# Mutating a minibinder against a bacterial NADH-quinone oxidoreductase

The surface this helical minibinder covered on its target, a bacterial NADH-quinone oxidoreductase chain, was a stretch of beta strands with neighbouring loops, mixing hydrophobic, polar and charged side chains. All structures and binding effects here were computed and would need confirming by experiment.

Target sequence: MTDEQKYAVSEIVKSALGGMVVSIDQPRPNRIYVLVDQKDFPAAAKVVYEQLGGRLATSTALEVRDAVELIYHFMLETEMVLCNLKTLVMKPELKVGSVGAFLPGADWIEREMAEMYGVTFEGHPDPRHLLLPDGWPEGNYPMRKDFPQQPGTESGETKPVVY

Starting binder: GRPRGIPAEDRQRYALRLLVIGSHLENGRMPVEEARRKLMRIRRELARKGIDQEDIDSAIRIIEANPDNREAVVEVFFDLFDRFQ

Predicted starting complex, target first:
Amino acid sequence: MTDEQKYAVSEIVKSALGGMVVSIDQPRPNRIYVLVDQKDFPAAAKVVYEQLGGRLATSTALEVRDAVELIYHFMLETEMVLCNLKTLVMKPELKVGSVGAFLPGADWIEREMAEMYGVTFEGHPDPRHLLLPDGWPEGNYPMRKDFPQQPGTESGETKPVVY
Amino acid sequence: GRPRGIPAEDRQRYALRLLVIGSHLENGRMPVEEARRKLMRIRRELARKGIDQEDIDSAIRIIEANPDNREAVVEVFFDLFDRFQ
Repeated sequence: MTDEQKYAVSEIVKSALGGMVVSIDQPRPNRIYVLVDQKDFPAAAKVVYEQLGGRLATSTALEVRDAVELIYHFMLETEMVLCNLKTLVMKPELKVGSVGAFLPGADWIEREMAEMYGVTFEGHPDPRHLLLPDGWPEGNYPMRKDFPQQPGTESGETKPVVY
Repeated sequence: GRPRGIPAEDRQRYALRLLVIGSHLENGRMPVEEARRKLMRIRRELARKGIDQEDIDSAIRIIEANPDNREAVVEVFFDLFDRFQ
């Protein structure tokens, strides 16, 4: 596809997601960033997967001041365009619908995110700890800013979780 | 060219790490120096495994030659992602 044709993919994504789109940006022909509200995230992910034929390559989470930002990196393989679906899961509730039921690769990612950031994925099939030992105290989330850490960690930044 | 001697599952894992770094750089979530440090960590991991590092070394040289060009550094990570997947 030409670069001009790839910019049409952004319009297809925007049209398919419709009113769920909070913002959309395409800094390069092959990379799209779409922000949706957390209430719409499962439906948006389903549209990207089922309607747009996106393959989930990986997901990341990053704590920001008032939320945990989730990014699901979907490859639209026919177009060779990366569709990055973003949402902000707001504090203090930190609740968002699970996509693990229809994206089996997402199941493991959601368990790790729940364990590390304290995000509750509603409808998640197995909430057991993946990385932390059994008996780890609830409320102690290693990738959050309020976790006891070495002095000198910069405020407002946490280590991204990469699967 | 694909990196030589890297098992397919490791190559995919490195590809995904490179993708995330590139995306965080592009979204302004990561400073260039942090991205460079993460790339050096990948280089060290490959070296410990005895895996050819030519693509990583070439990428590091491009980053070091372009210290103030964030956009060029972003493209290095997406080029590496393409090579590794």

Every mutation was in the binder. Each variant was compared with the reference, meaning the best design up to that point.

## Leu19Glu

Leu19, on the binder's first helix, rested against the target's His73 and Leu82. With Leu19Glu, the binder was predicted to grip the target far worse, and the mutation was dropped. No reliable bound structure emerged, possibly because burying a carboxylate against a leucine is costly.

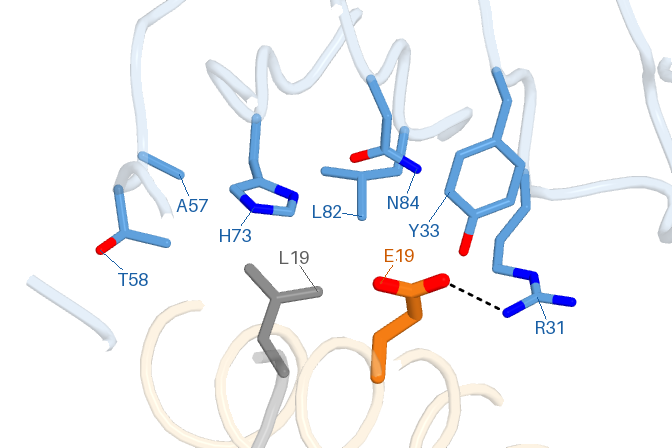
Leu19Glu near target His73 and Leu82, with the old side chain gray, the new one orange and target residues blue. Each close-up shows one of several predicted models, with close polar atoms joined by dashes; the text follows the consensus of the predictions, so the two can differ.

## Ser23Thr

One turn along, Ser23 hydrogen-bonded to the target's Tyr33. Introducing Ser23Thr raised the predicted affinity, making this the reference. Threonine gave up that bond but packed against target Tyr33 and His73, so its extra methyl probably suited the space between the rings. Binder His24 also reached target Leu62, while binder Asn27 lost a hydrogen bond to target Lys86.

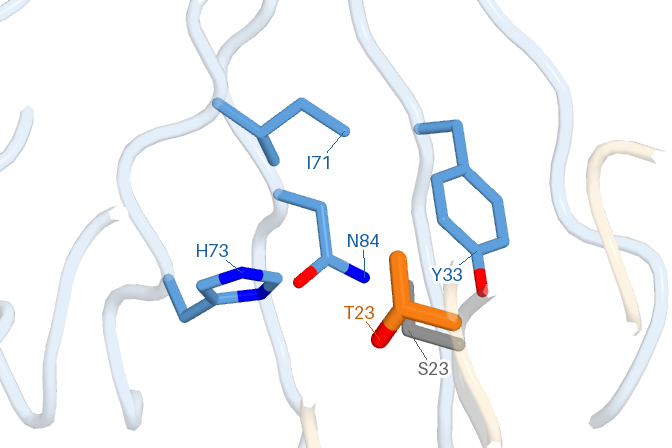
Ser23Thr beside target Tyr33, Ile71 and His73.

## Arg13Pro/Asn27Leu

In the first helix, Arg13 grazed the target's Tyr163, and Asn27 only brushed its Tyr33, Ile71 and Lys86. For the binder carrying Arg13Pro/Asn27Leu, the modelled association was favored over the reference, and both were carried forward. Pro13 made no lasting contact, while Leu27 lay against Tyr33. Leucine on an aromatic ring was a plausible gain, but neither mutation was tested alone.

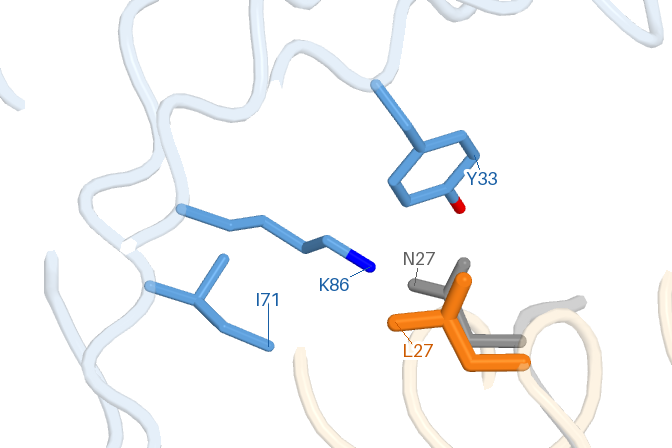
Asn27Leu near target Tyr33, Ile71 and Lys86.

## Glu26Arg

Binder Glu26 packed against the target's Arg31 and Tyr33, forming a salt bridge with the first and a hydrogen bond with the second. The computed call on Glu26Arg was far worse, so Glu26 stayed. The variant had no dependable docked arrangement, likely because it replaced an ion pair with two positive charges.

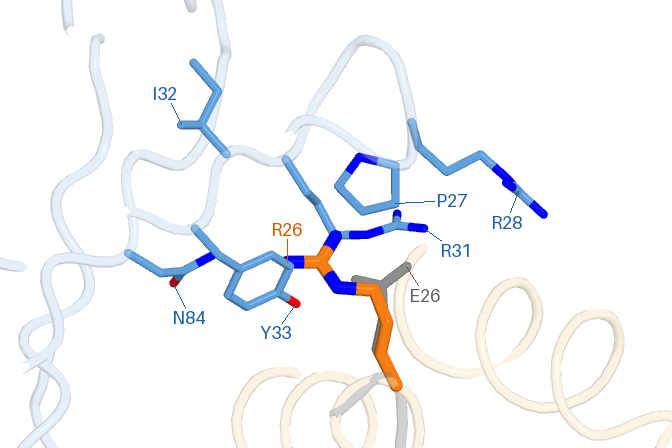
Glu26Arg, overlaid on the earlier design's pose, near target Arg28, Arg31 and Tyr33.

## Leu16Asn

Leu16, in the first helix, sat against the target's Ala57 and Thr58. With Leu16Asn, the binder was expected to hold the target better, and this became the reference. Asparagine kept the Thr58 contact and hydrogen-bonded to the Ala57 backbone, suggesting that this spot suited a small amide. Other gains may have contributed: binder Val20 met target Tyr163, binder His24 met target Thr60, and binder Gln85 hydrogen-bonded to target Arg55.

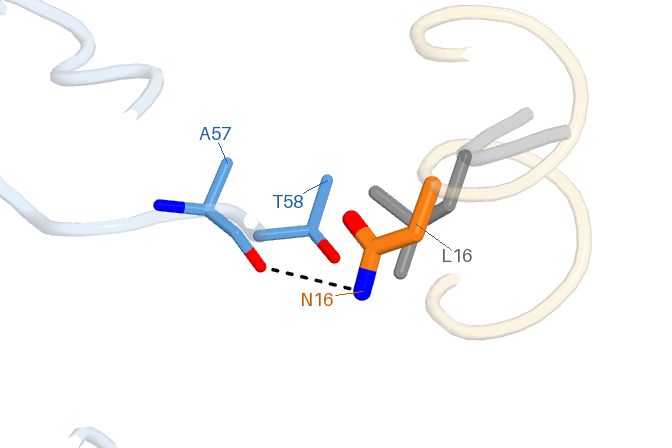
Leu16Asn next to target Ala57 and Thr58.

## Phe81Leu

Phe81, on the binder's fourth helix, covered the target's Met75 and Leu82. Introducing Phe81Leu lowered the predicted affinity, so phenylalanine was retained. Leucine scarcely reached Leu82, and the bond from binder Gln85 to target Arg55 disappeared. The smaller side chain apparently could not span this hydrophobic patch.

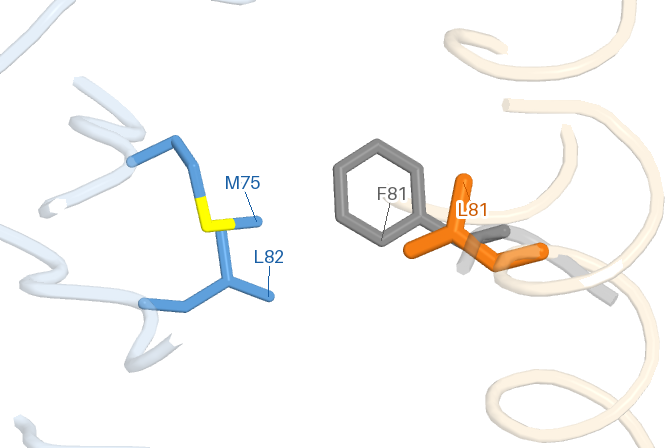
Phe81Leu facing target Met75 and Leu82.

## Val74Ala

Val74, also in the fourth helix, made only glancing contact with the target's Arg31. With Val74Ala, the modelled association was on par with the reference, which stayed in place. Alanine had no steady target contact, but there had probably been little to lose.

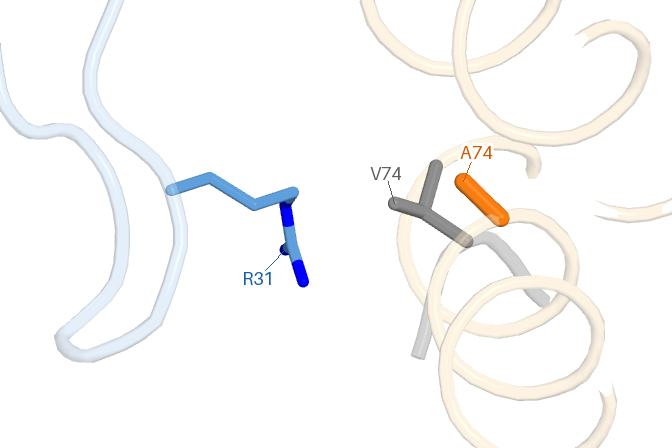
Val74Ala near target Arg31.

## Arg29Asp

Arg29, in the loop after the binder's first helix, leaned on target Leu62 and formed a salt bridge with target Glu69. For Arg29Asp, the computed verdict was no real difference, and it was not adopted. Aspartate kept the Leu62 contact without the bridge. That ion pair evidently added little, perhaps because water competed for it.

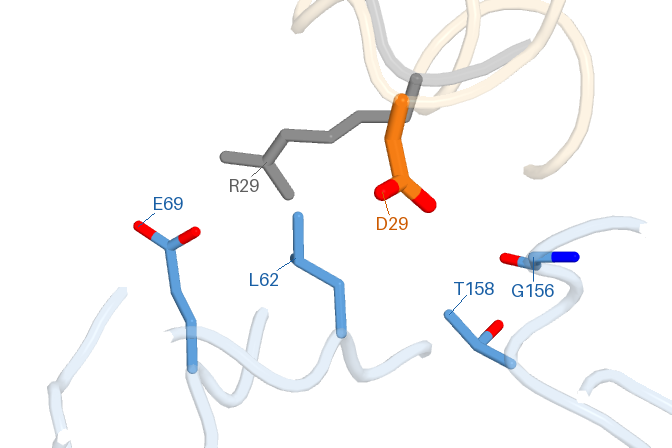
Arg29Asp near target Leu62 and Glu69.

## His24Leu

His24, on the first helix, touched the target's Thr60. With His24Leu, the predicted grip was about the same, leaving the reference unchanged. Leucine contacted target Thr60, Leu62 and Pro160. However, binder Asn16 lost its backbone hydrogen bond, and binder Val20 and Lys38 left target Tyr163, so gains and losses may have cancelled.

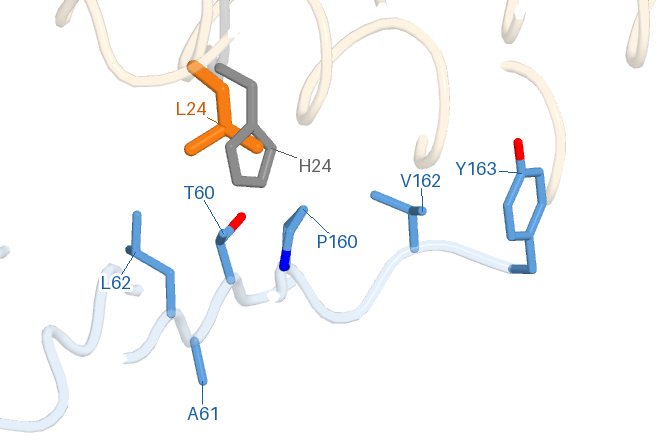
His24Leu among target Thr60, Leu62 and Pro160.

## Asp82Tyr

Asp82, in the binder's fourth helix, just skimmed the target's Asn30. Introducing Asp82Tyr left the predicted affinity about level, and it was not kept. Tyrosine packed against target Asn30, Met75, Met80 and Leu82, with hydrogen bonds to the backbone of Asn30, Met80 and Leu82. Binder Leu27 came off target Tyr33, but the contacts did not clearly explain why so much new interaction brought no benefit.

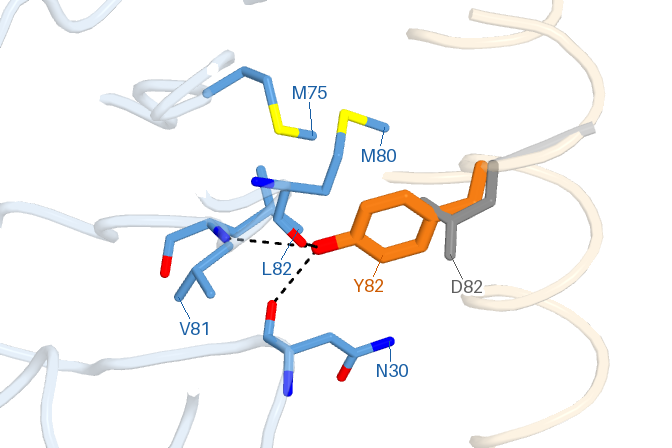
Asp82Tyr beside target Asn30, Met75, Met80 and Leu82.

## Phe78Arg

Phe78, in the fourth helix, lay against the target's Arg31 and Leu82. For the binder carrying Phe78Arg, the modelled association was strongly disfavored, and the mutation was discarded. Arginine hydrogen-bonded to target Tyr33 but brought its charge close to target Arg28 and Arg31, and binder Glu26 lost its salt bridge. Repulsion and the missing ring probably outweighed the new bonding.

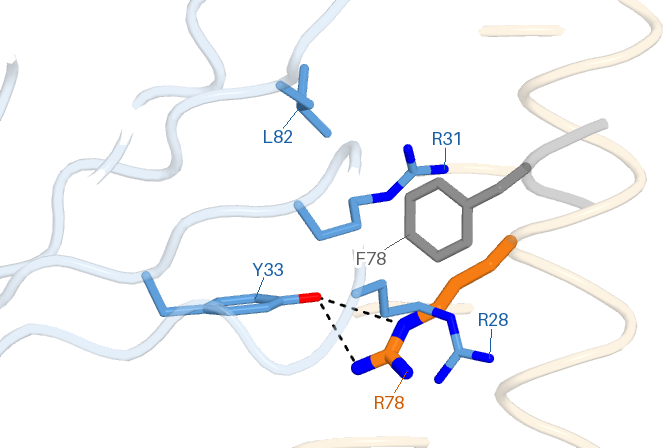
Phe78Arg among target Arg28, Arg31, Tyr33 and Leu82.

## Glu26Leu/Glu75Met

Binder Glu26 paired with target Arg31 and bonded to target Tyr33, while Glu75, on the fourth helix, formed salt bridges with target Arg28 and Arg31. The computed call on Glu26Leu/Glu75Met was far worse, and both glutamates stayed. No trustworthy complex was obtained. The arginines had presumably lost needed counter-charges, though the share due to each mutation was unknown.

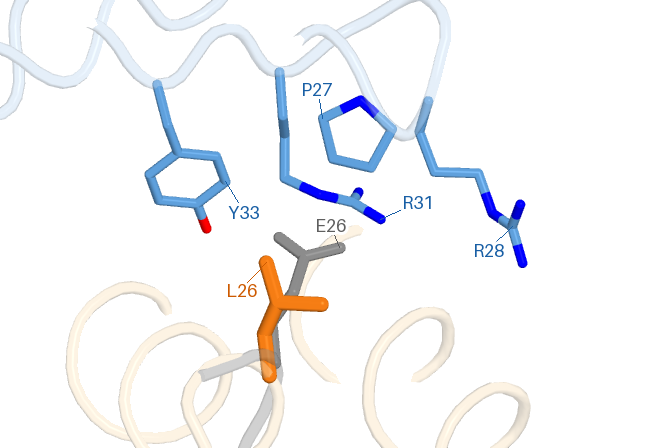
Glu26Leu, overlaid on the earlier design's pose, near target Arg28, Arg31 and Tyr33.

## Leu19Glu on the updated reference

Binder Leu19 still contacted the target's His73 and Leu82. With Leu19Glu in this background, the binder was predicted to grip worse, so leucine remained. The binder shifted, and Glu19 formed a salt bridge with target Arg31 while touching Leu82. Binder Glu26 and Glu75 both lost their bridges to Arg31, with Glu26 turning to target Arg28. The new acid seemed to compete with existing partners while sacrificing leucine's fit.

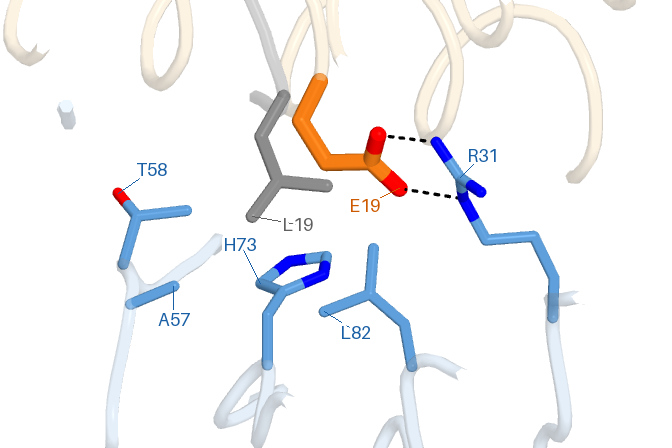
Leu19Glu near target Arg31, His73 and Leu82.

## Ile21Leu/Glu26Gln

In the first helix, Ile21 packed against target Tyr163, and Glu26 engaged target Arg31 and Tyr33. Introducing Ile21Leu/Glu26Gln reduced the predicted affinity, and neither was kept. Leu21 still met Tyr163 and Gln26 still hydrogen-bonded to Tyr33, but the Arg31 bridge was gone, as was binder Phe78's contact with target Leu82. The lost charge fitted the other results at position 26, although Ile21Leu could not be excluded as a cause.

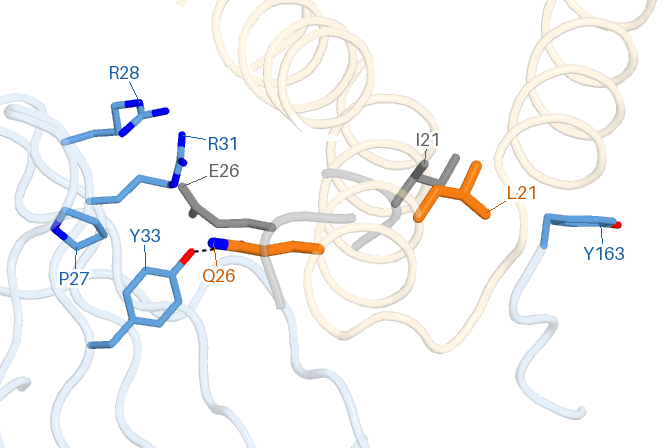
Ile21Leu/Glu26Gln with target Arg31, Tyr33 and Tyr163.

## Val20Gln

Val20, on the first helix, touched the target's Thr60 and Tyr163. With Val20Gln, the modelled association roughly matched the reference, which was retained. Glutamine hydrogen-bonded to target Thr58 and the Ser59 backbone, while binder Asn16 lost its bond to target Ala57. One set of contacts apparently substituted for another.

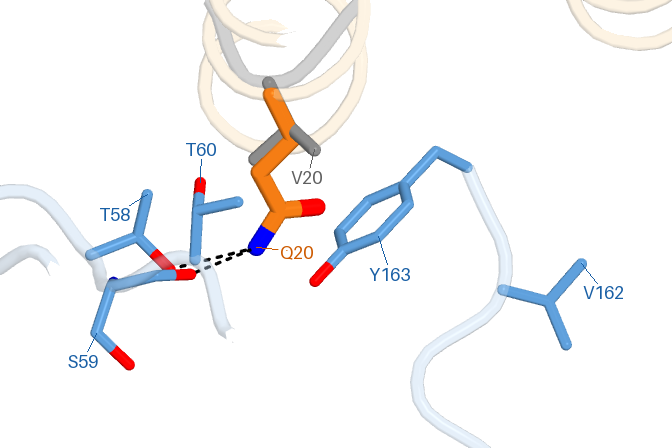
Val20Gln near target Thr58, Ser59, Thr60 and Tyr163.

## What this target wanted from a binder

The best design carried Arg13Pro/Leu16Asn/Ser23Thr/Asn27Leu. It was predicted to bind far better than the start, with a confidently modelled interface.

Final binder: GRPRGIPAEDRQPYANRLLVIGTHLELGRMPVEEARRKLMRIRRELARKGIDQEDIDSAIRIIEANPDNREAVVEVFFDLFDRFQ

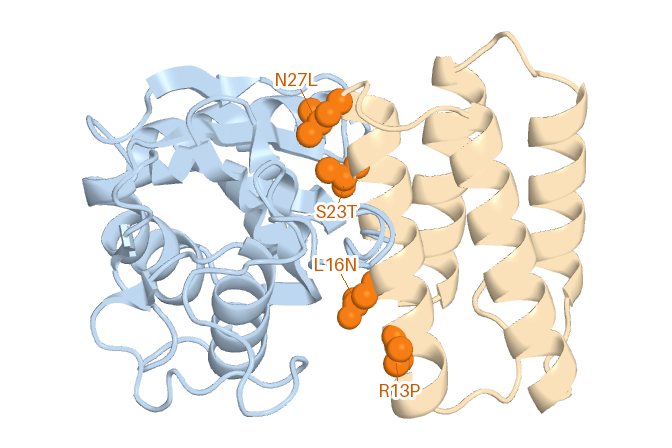
The final complex, with the target pale blue, the binder pale orange and side chains that differ from the start as orange spheres.

The predictions favored acids facing the target's Arg28 and Arg31, supplied by binder Glu26 and Glu75, although Glu75 was never changed alone. They also favored hydrophobic cover around target His73, Met75 and Leu82, from binder Leu19 and the rings of Phe78 and Phe81. Threonine was preferred at binder position 23 and asparagine at 16, while Leu27 was supported only together with Pro13.

Binder positions 20, 24, 29, 74 and 82 tolerated the substitutions tried, and extra contacts there brought no predicted gain. The changes to avoid, by these predictions, were positive charge near the target's arginines, loss of the acid at 26, an acid at 19 and a smaller side chain at 81.